# Mutational analysis of a nanobody designed against a *Bradyrhizobium* DUF1488 family protein

The target was a DUF1488 family protein from *Bradyrhizobium* sp., with the sequence: MLTAGQFQDYDFNRMVVRFTMKNDEASVACAISTDAMDALEGSSRTPPDQREQQFLRLLDRIETRAAQKFSAVELEGNPPGVILRAIDFRTPL

The starting nanobody, numbered sequentially along its chain, was: QVQLQESGGGLVQAGGSLRLSCAASGRTSSLTAMGWFRQAPGKEREFVAAIVLGIDYTYDADSVKGRFAISRDNAKNTVYLQMNSLKPEDTAVYYCAASSSASIRRTAETFNYWGQGTQVTVSS

Here is the predicted structure of the unmutated complex.
Amino acid sequence: MLTAGQFQDYDFNRMVVRFTMKNDEASVACAISTDAMDALEGSSRTPPDQREQQFLRLLDRIETRAAQKFSAVELEGNPPGVILRAIDFRTPL
Amino acid sequence: QVQLQESGGGLVQAGGSLRLSCAASGRTSSLTAMGWFRQAPGKEREFVAAIVLGIDYTYDADSVKGRFAISRDNAKNTVYLQMNSLKPEDTAVYYCAASSSASIRRTAETFNYWGQGTQVTVSS
């Protein structure tokens, strides 16, 4: 089970915030797109220097969704981890 | 190139156990996952179990949950499938599979290296 999301940095080139989560003793690389975070707050064009605080405000929702994707084996990246995008927070019909 | 070699298949009575091994060789540093699929005659190849390398996360199909367990050697080039409480419906050719893909799923499309297969036959 993924727990303990921790901010790593903002990657401007990829437009994601990187963070880590724990699966027991293993560290899992994660990211969430800036578009996803803005959509969750109903905002646009959040300044880069506010991205860490934005992440921290959304942390519970970010952790919950990342844990869901991890348990469903929806992994990507090298090393494999969870990447969250706006579609990951849309309610299916 | 990655080469996969399975071993450990054979004939076993229902309720019995087998352990399959898969050794990977070649350019193994690019691998992200290793696992097992199986194919019974007349059926599509189905996922059995896999391990995400680097984080050692294991996952398995519902049909084998609690009976089969995937593990790997600390040397990280060999994975094992421990099969317990075997049933006649587990009879199939078992294929080792590996992925170098950045994207990991339960489906066969994720896996781009395959072994030749080893026969497992479970008699009633």
């Amino acid at each position: 089970m993924l727990t303990a999301g921790q901010f790593q940095d903002y990657d401007f080139n990829r437009m994601v915030v990187r963070f880590t989560m724990k699966n027991d003793e293993a560290s899992v690389a994660c990211a969430i797109s800036t578009d996803a975070m803005d959509a969750l707050e109903g905002s646009s064009r959040t300044p880069p220097d506010q991205r860490e605080q934005q992440f921290l405000r959304l942390l519970d929702r970010i952790e919950t969704r990342a844990a869901q994707k991890f348990s469903a084996v929806e992994l990507e990246g090298n090393p494999p981890g969870v990447i969250l995008r706006a579609i990951d927070f849309r309610t299916p019909l | 190139q990655v080469q996969l070699q399975e071993s450990g298949g054979g004939l076993v009575q229902a309720g019995g156990s087998l352990r399959l091994s898969c050794a990977a060789s070649g350019r193994t540093s690019s691998l992200t996952a290793m696992g097992w699929f199986r194919q019974a005659p007349g059926k599509e190849r189905e996922f059995v179990a896999a391990i995400v390398l680097g984080i050692d996360y294991t996952y398995d199909a519902d049909s084998v949950k609690g009976r089969f367990a995937i593990s790997r050697d600390n040397a990280k080039n060999t994975v094992y499938l421990q099969m317990n409480s075997l049933k006649p419906e587990d009879t199939a050719v078992y294929y080792c599979a590996a992925s170098s893909s950045a994207s990991i799923r339960r489906t066969a499309e994720t896996f781009n290296y395959w072994g030749q297969g080893t026969q497992v036959t479970v008699s009633s």

All structures and outcomes reported here were computational predictions, untested by experiment.

## 1. Position 54

The first step changed G to N at position 54 in CDR2, where glycine had made no stable contact with the target. Incorporating this mutation was predicted to raise affinity, and it was carried forward. N54 lay against target P79 and hydrogen-bonded to the backbone of P80, although binder V52 lost contact with P80. A small polar side chain appeared to suit this loop's exposed backbone.

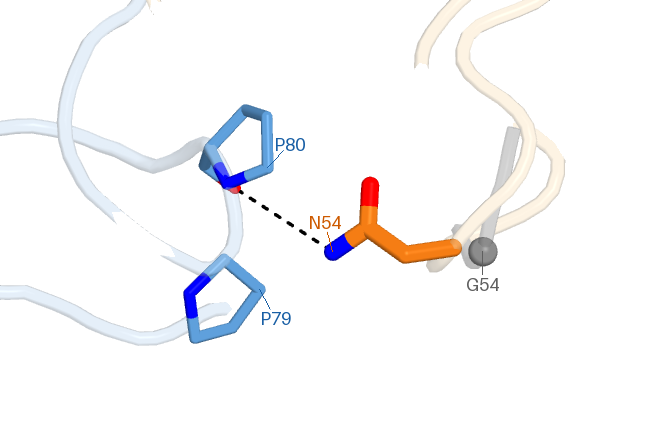
G to N at position 54 beside target P79 and P80, with the old side chain gray, the new one orange and target residues blue. Throughout, dashed lines are the polar contacts of just the one model drawn; the text follows the consensus of the predictions, so the two can differ.

## 2. Positions 32 and 54

This step combined T to I at position 32 in CDR1 with N to A at position 54. T32 had rested on target P80, and N54 had engaged P79 and P80. The variant was predicted to bind less strongly than the running best. I32 still met P80, but A54 only grazed P79, and binder V52 exchanged L75 for P80. Losing the asparagine's hydrogen bond was a plausible cause, though neither mutation was isolated.

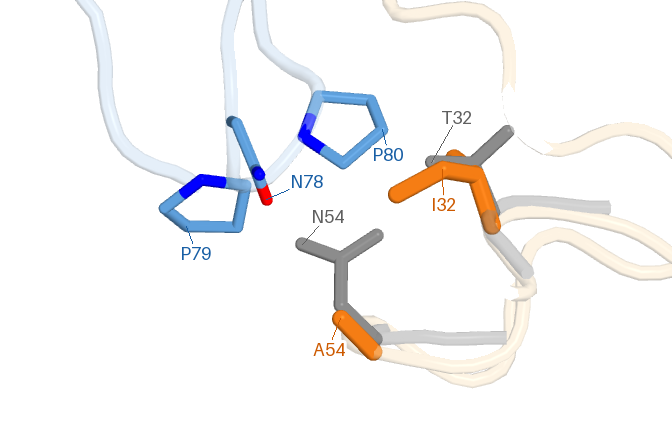
T to I at position 32 and N to A at position 54, with target N78, P79 and P80.

## 3. Position 102

In CDR3, A to Y at position 102 replaced a residue that had touched target G77. In a word, the prediction was better, and the mutation was retained. Y102 formed a backbone hydrogen bond with G77, packed against G77, N78 and P80, and hydrogen-bonded to N78. A ring bearing a polar group probably complemented this partly polar loop.

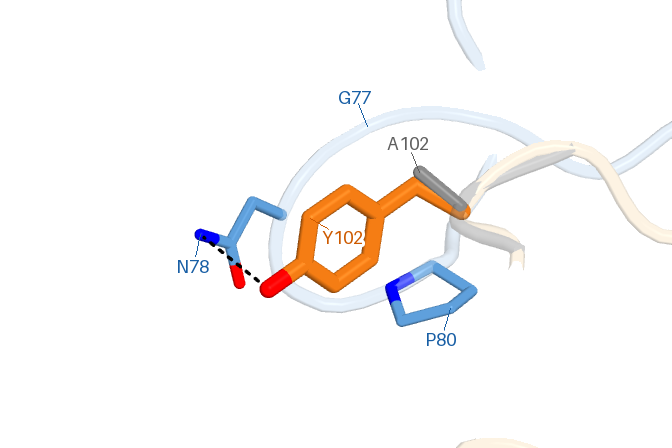
A to Y at position 102, with target G77, N78 and P80.

## 4. Position 32

The mutation T to W at position 32 enlarged a side chain in contact with target P80. The modelled variant behaved as a severely compromised binder. W32 covered both P79 and P80, but the hydrogen bonds from binder N54 to P80 and Y102 to N78 disappeared, as did the contact of V52 with L75. In this background, the indole seemed to displace its neighbours.

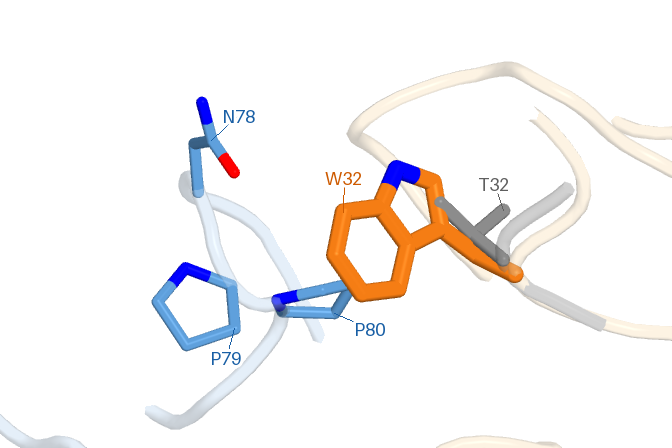
T to W at position 32, with target N78, P79 and P80.

## 5. Position 57

Next came Y to L at position 57 in CDR2, where tyrosine had packed against target F70 and hydrogen-bonded to its backbone. Incorporating leucine was predicted to reduce affinity. L57 preserved the packing but lacked a hydroxyl for the bond, a loss apparently not offset by a new backbone hydrogen bond from binder I55 to target N23.

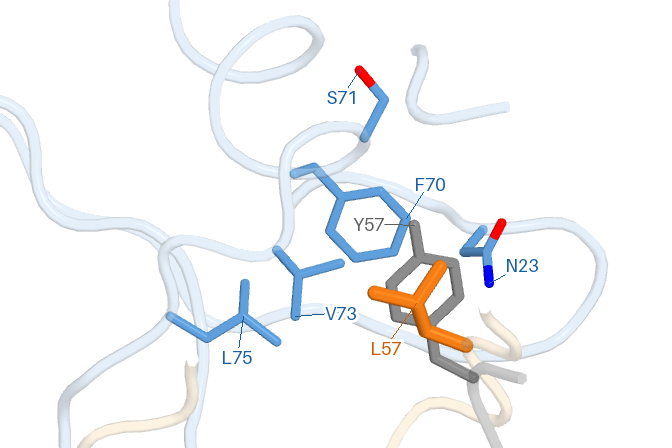
Y to L at position 57, with target N23, F70, V73 and L75.

## 6. Positions 32, 55 and 57

This step joined T to W at position 32, I to V at position 55 and Y to L at position 57. The old residues had contacted target P80 (T32), V28 (I55) and F70 (I55 and Y57). The variant was predicted to bind more strongly and became the running best.

W32 covered P79 and P80, V55 still met V28 and F70, and L57 rested on F70. The backbones of binder V55 and D56 hydrogen-bonded to target N23, while Y102 lost its N78 bond and P80 contact. Two individually harmful mutations thus succeeded in combination. The smaller valine may have let CDR2 settle differently, but it was never tested alone.

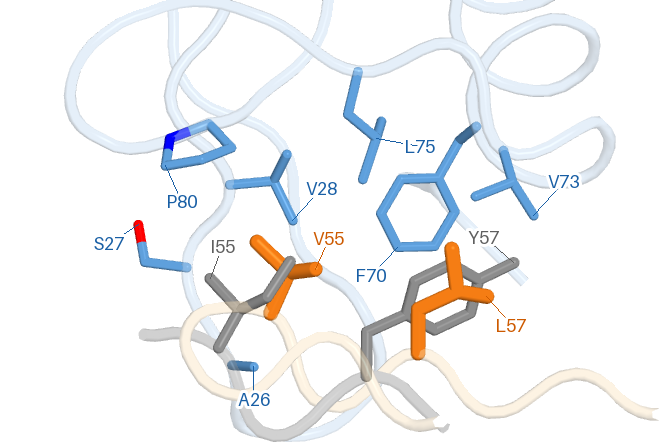
I to V at position 55 and Y to L at position 57, with target V28, F70, V73 and L75.

## 7. Position 104

The mutation I to F at position 104 altered a CDR3 residue that had packed against target L75 and P80 and shared a backbone hydrogen bond with L75. The prediction was, in short, much worse. F104 lay on V73 instead, and both it and binder R105 lost their bonds to L75. The ring was probably too bulky for the isoleucine's site.

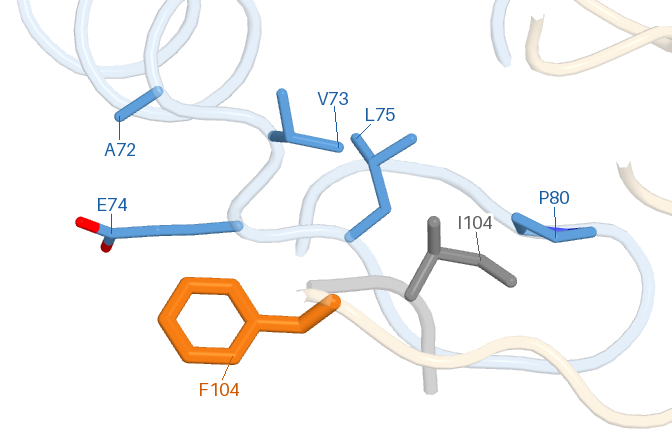
I to F at position 104, with target V73, L75 and P80.

## 8. Position 54

Here N to Y at position 54 replaced a hydrogen-bonding partner of the target P80 backbone. The variant behaved in the model as a far poorer binder. Y54 also made that bond and packed against P79 and P80, but binder D56 lost its bond to N23. The larger residue may have shifted CDR2 out of place.

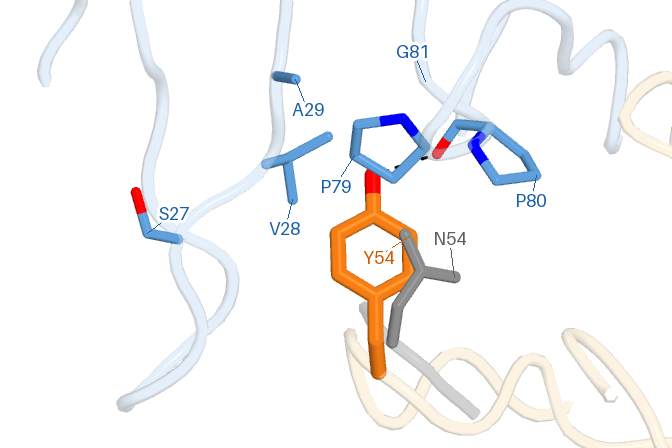
N to Y at position 54, with target V28, P79 and P80.

## 9. Position 102

The mutation Y to I at position 102 removed a ring that had lain against target G77 and N78, with its backbone bonded to G77. Incorporating isoleucine was predicted to lower affinity sharply. No reliable binding mode emerged, so a poor fit of the branched, nonpolar side chain against this loop remained conjecture.

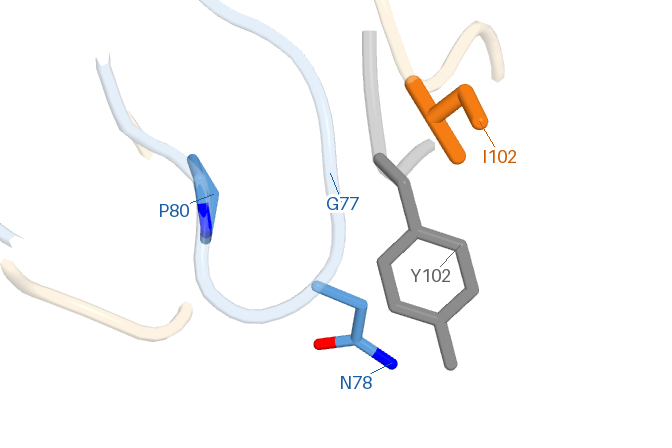
Y to I at position 102, with target G77, N78 and P80.

## 10. Position 57

With L to V at position 57, a side chain resting on target F70 was shortened. The variant was expected to bind far less strongly than the running best. It could not be placed with confidence, perhaps because valine was too short to reach F70.

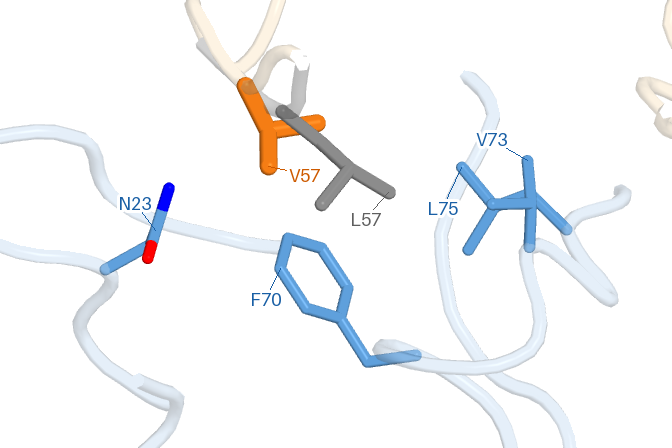
L to V at position 57, with target F70, V73 and L75.

## 11. Position 102

The mutation Y to F at position 102 deleted the hydroxyl from the ring contacting target G77 and N78. The computed verdict was much worse, and the complex became uncertain. This suggested that a ring here needed a polar group, although the contacts did not explain why, as Y102 had already lost its N78 bond.

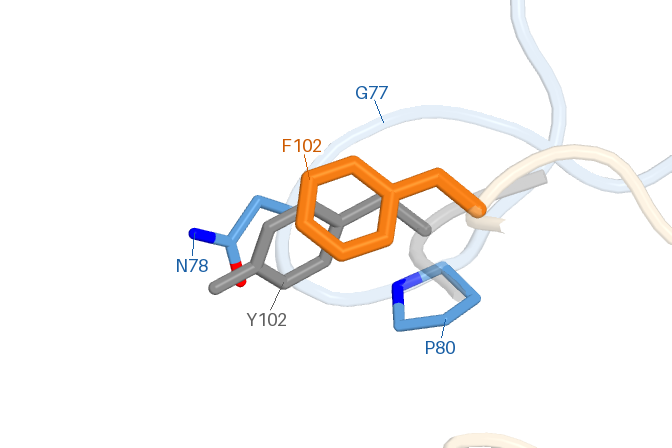
Y to F at position 102, with target G77, N78 and P80.

## 12. Positions 57, 59 and 102

This step combined L to R at position 57, Y to F at position 59 and Y to D at position 102. These residues had contacted target F70, V73 and the G77–N78 pair, respectively. The modelled variant behaved as a greatly weakened binder, without a dependable orientation. New charges at uncharged contacts may have been responsible, but the effects could not be separated.

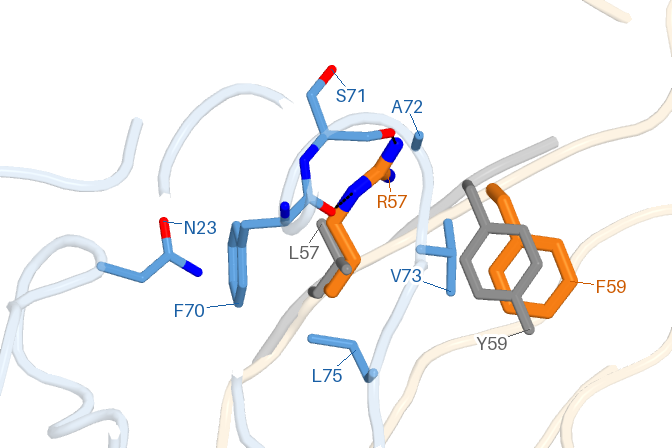
L to R at position 57 and Y to F at position 59, with target F70 and V73.

## 13. Position 105

In CDR3, R to W at position 105 replaced a residue that had lain along target E74 and hydrogen-bonded to the L75 backbone. Incorporating tryptophan was predicted to cause a large loss of affinity. No trustworthy complex resulted; a rigid, neutral indole presumably could not substitute for a flexible cation beside the acidic E74.

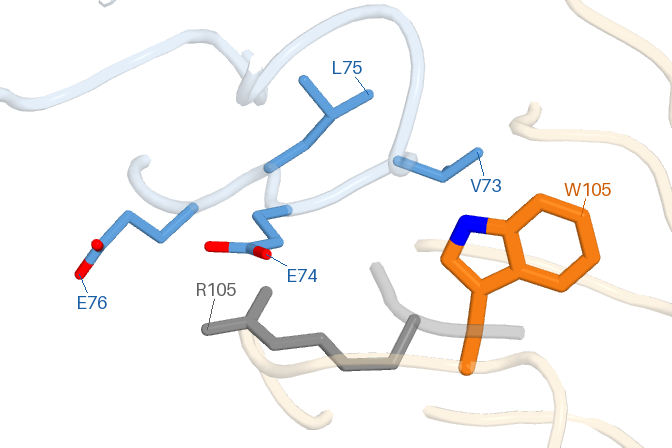
R to W at position 105, with target E74 and L75.

## 14. Position 56

The mutation D to S at position 56 concerned a CDR2 residue bonded through its backbone to target N23. The variant was predicted to bind about as strongly as the running best and was not adopted. S56 kept the bond, consistent with an interaction that depended little on the side chain.

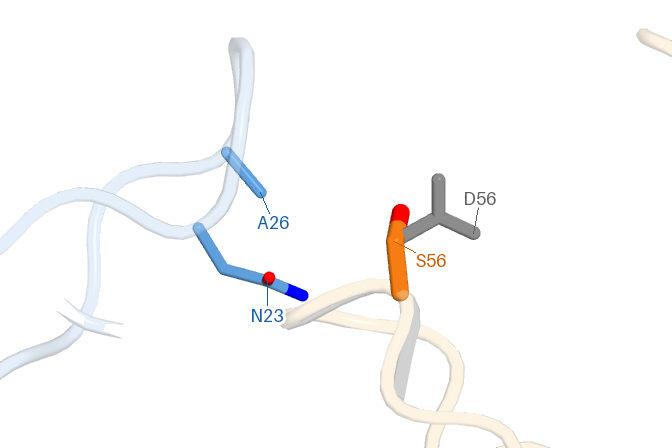
D to S at position 56, with target N23 and A26.

## 15. Positions 102 and 103

This step paired Y to H at position 102 with S to I at position 103. Y102 had engaged target G77 and N78, whereas S103 had only brushed L75 and E76. The prediction was, in a word, better, and both mutations were carried forward. H102 kept the tyrosine's contacts and restored a hydrogen bond to N78, I103 remained peripheral, and binder L57 gained contact with V73. The compact polar ring offered a likely explanation, but its contribution was not isolated.

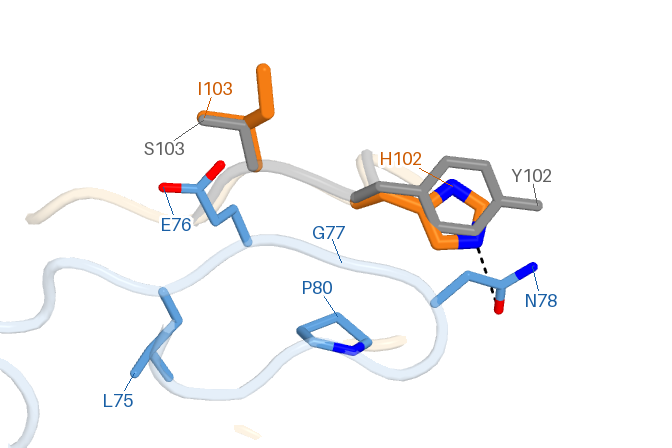
Y to H at position 102 and S to I at position 103, with target L75, E76, G77 and N78.

## 16. Positions 104 and 105

The mutations I to P at position 104 and R to Y at position 105 replaced residues that had both hydrogen-bonded to target L75, while packing against P80 and E74, respectively. The variant behaved as a much weaker binder in the model, and its placement was unreliable. Proline lacks a backbone amide hydrogen and tyrosine lacks arginine's charge, so either could have contributed.

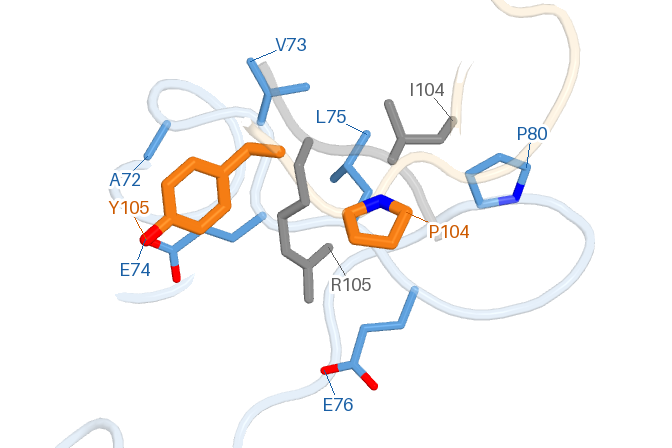
I to P at position 104 and R to Y at position 105, with target E74, L75 and P80.

## 17. Positions 55, 102 and 103

This step combined V to M at position 55, H to L at position 102 and I to K at position 103. V55 had contacted target N23, V28 and F70, H102 had engaged G77 and N78, and I103 had skimmed L75 and E76. Incorporating all three was predicted to reduce affinity greatly, and no credible arrangement was found. Leucine's failure would have matched the earlier nonpolar replacements at position 102, but the cause remained unresolved.

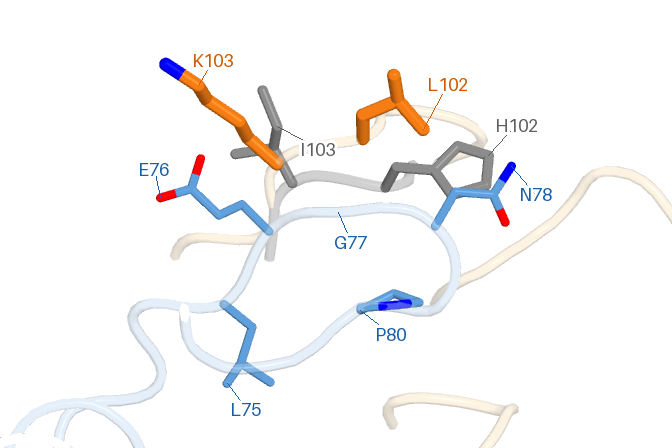
H to L at position 102 and I to K at position 103, with target E76, G77 and N78.

## 18. Positions 102 and 105

Here H to A at position 102 accompanied R to D at position 105, replacing partners of target G77 and N78, and of E74 and L75, respectively. The variant was expected to bind far less strongly, and its binding mode was undetermined. Alanine had been tolerated in the starting design, which cast suspicion, without proof, on repulsion between aspartate and target E74.

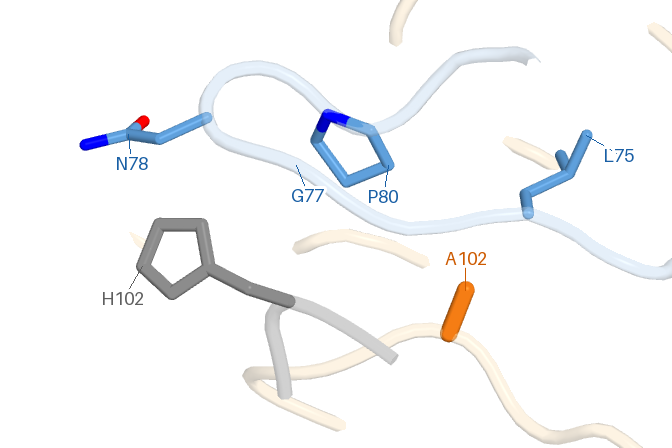
H to A at position 102, overlaid on the earlier design's pose, with target G77, N78 and P80.

## 19. Position 59

The mutation Y to E at position 59 in CDR2 replaced a ring resting on target V73. In a word, the predicted result was worse. E59 still touched V73, but binder H102 lost its bond to N78. A carboxylate was probably a poorer partner for the nonpolar valine.

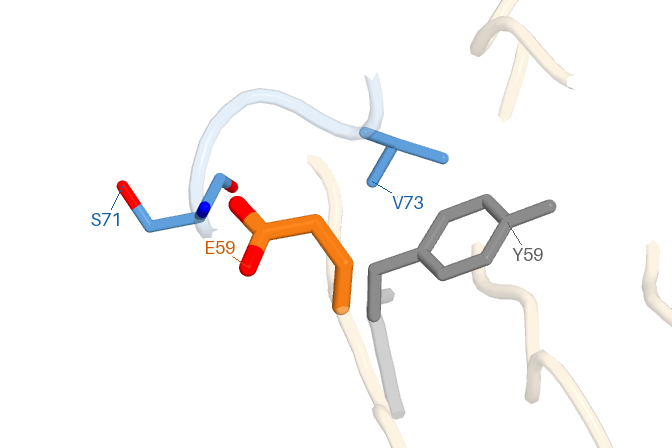
Y to E at position 59, with target S71 and V73.

## Requirements of the target

The best design overall came from step 15 and was predicted to bind far better than the start, with a confidently modelled interface. It carried the new residues W32, N54, V55, L57, H102 and I103: QVQLQESGGGLVQAGGSLRLSCAASGRTSSLWAMGWFRQAPGKEREFVAAIVLNVDLTYDADSVKGRFAISRDNAKNTVYLQMNSLKPEDTAVYYCAASSSHIIRRTAETFNYWGQGTQVTVSS

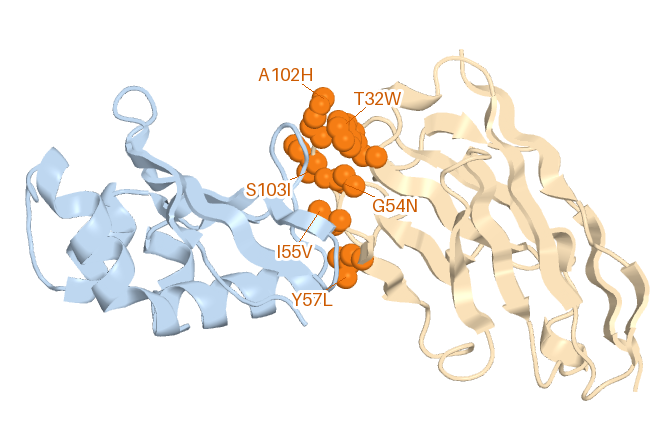
The final complex, with the target pale blue, the binder pale orange and side chains differing from the start as orange spheres.

The predictions favored a binder that combined nonpolar packing with hydrogen bonds to the target's V73–P80 loop. In CDR3, they favored a polar ring, histidine or tyrosine, at position 102 against target G77 and N78, isoleucine at 104 against L75 and P80, and arginine at 105 beside E74. In CDR2, they favored a small hydrogen-bonding residue at position 54 for the P80 backbone and tyrosine at 59 on V73. Binder V55 and L57 covered target F70, with W32 over P79 and P80, but W32 and L57 were favored only when introduced together with V55. Position 56, which met target N23 through its backbone, accepted serine as well as aspartate.

The predictions disfavored aromatic bulk at binder positions 54, 104 and 105, isoleucine or phenylalanine at 102, valine at 57 and glutamate at 59. Added packing was generally unhelpful when it came at the expense of existing hydrogen bonds to the target's L75, P80 or N23.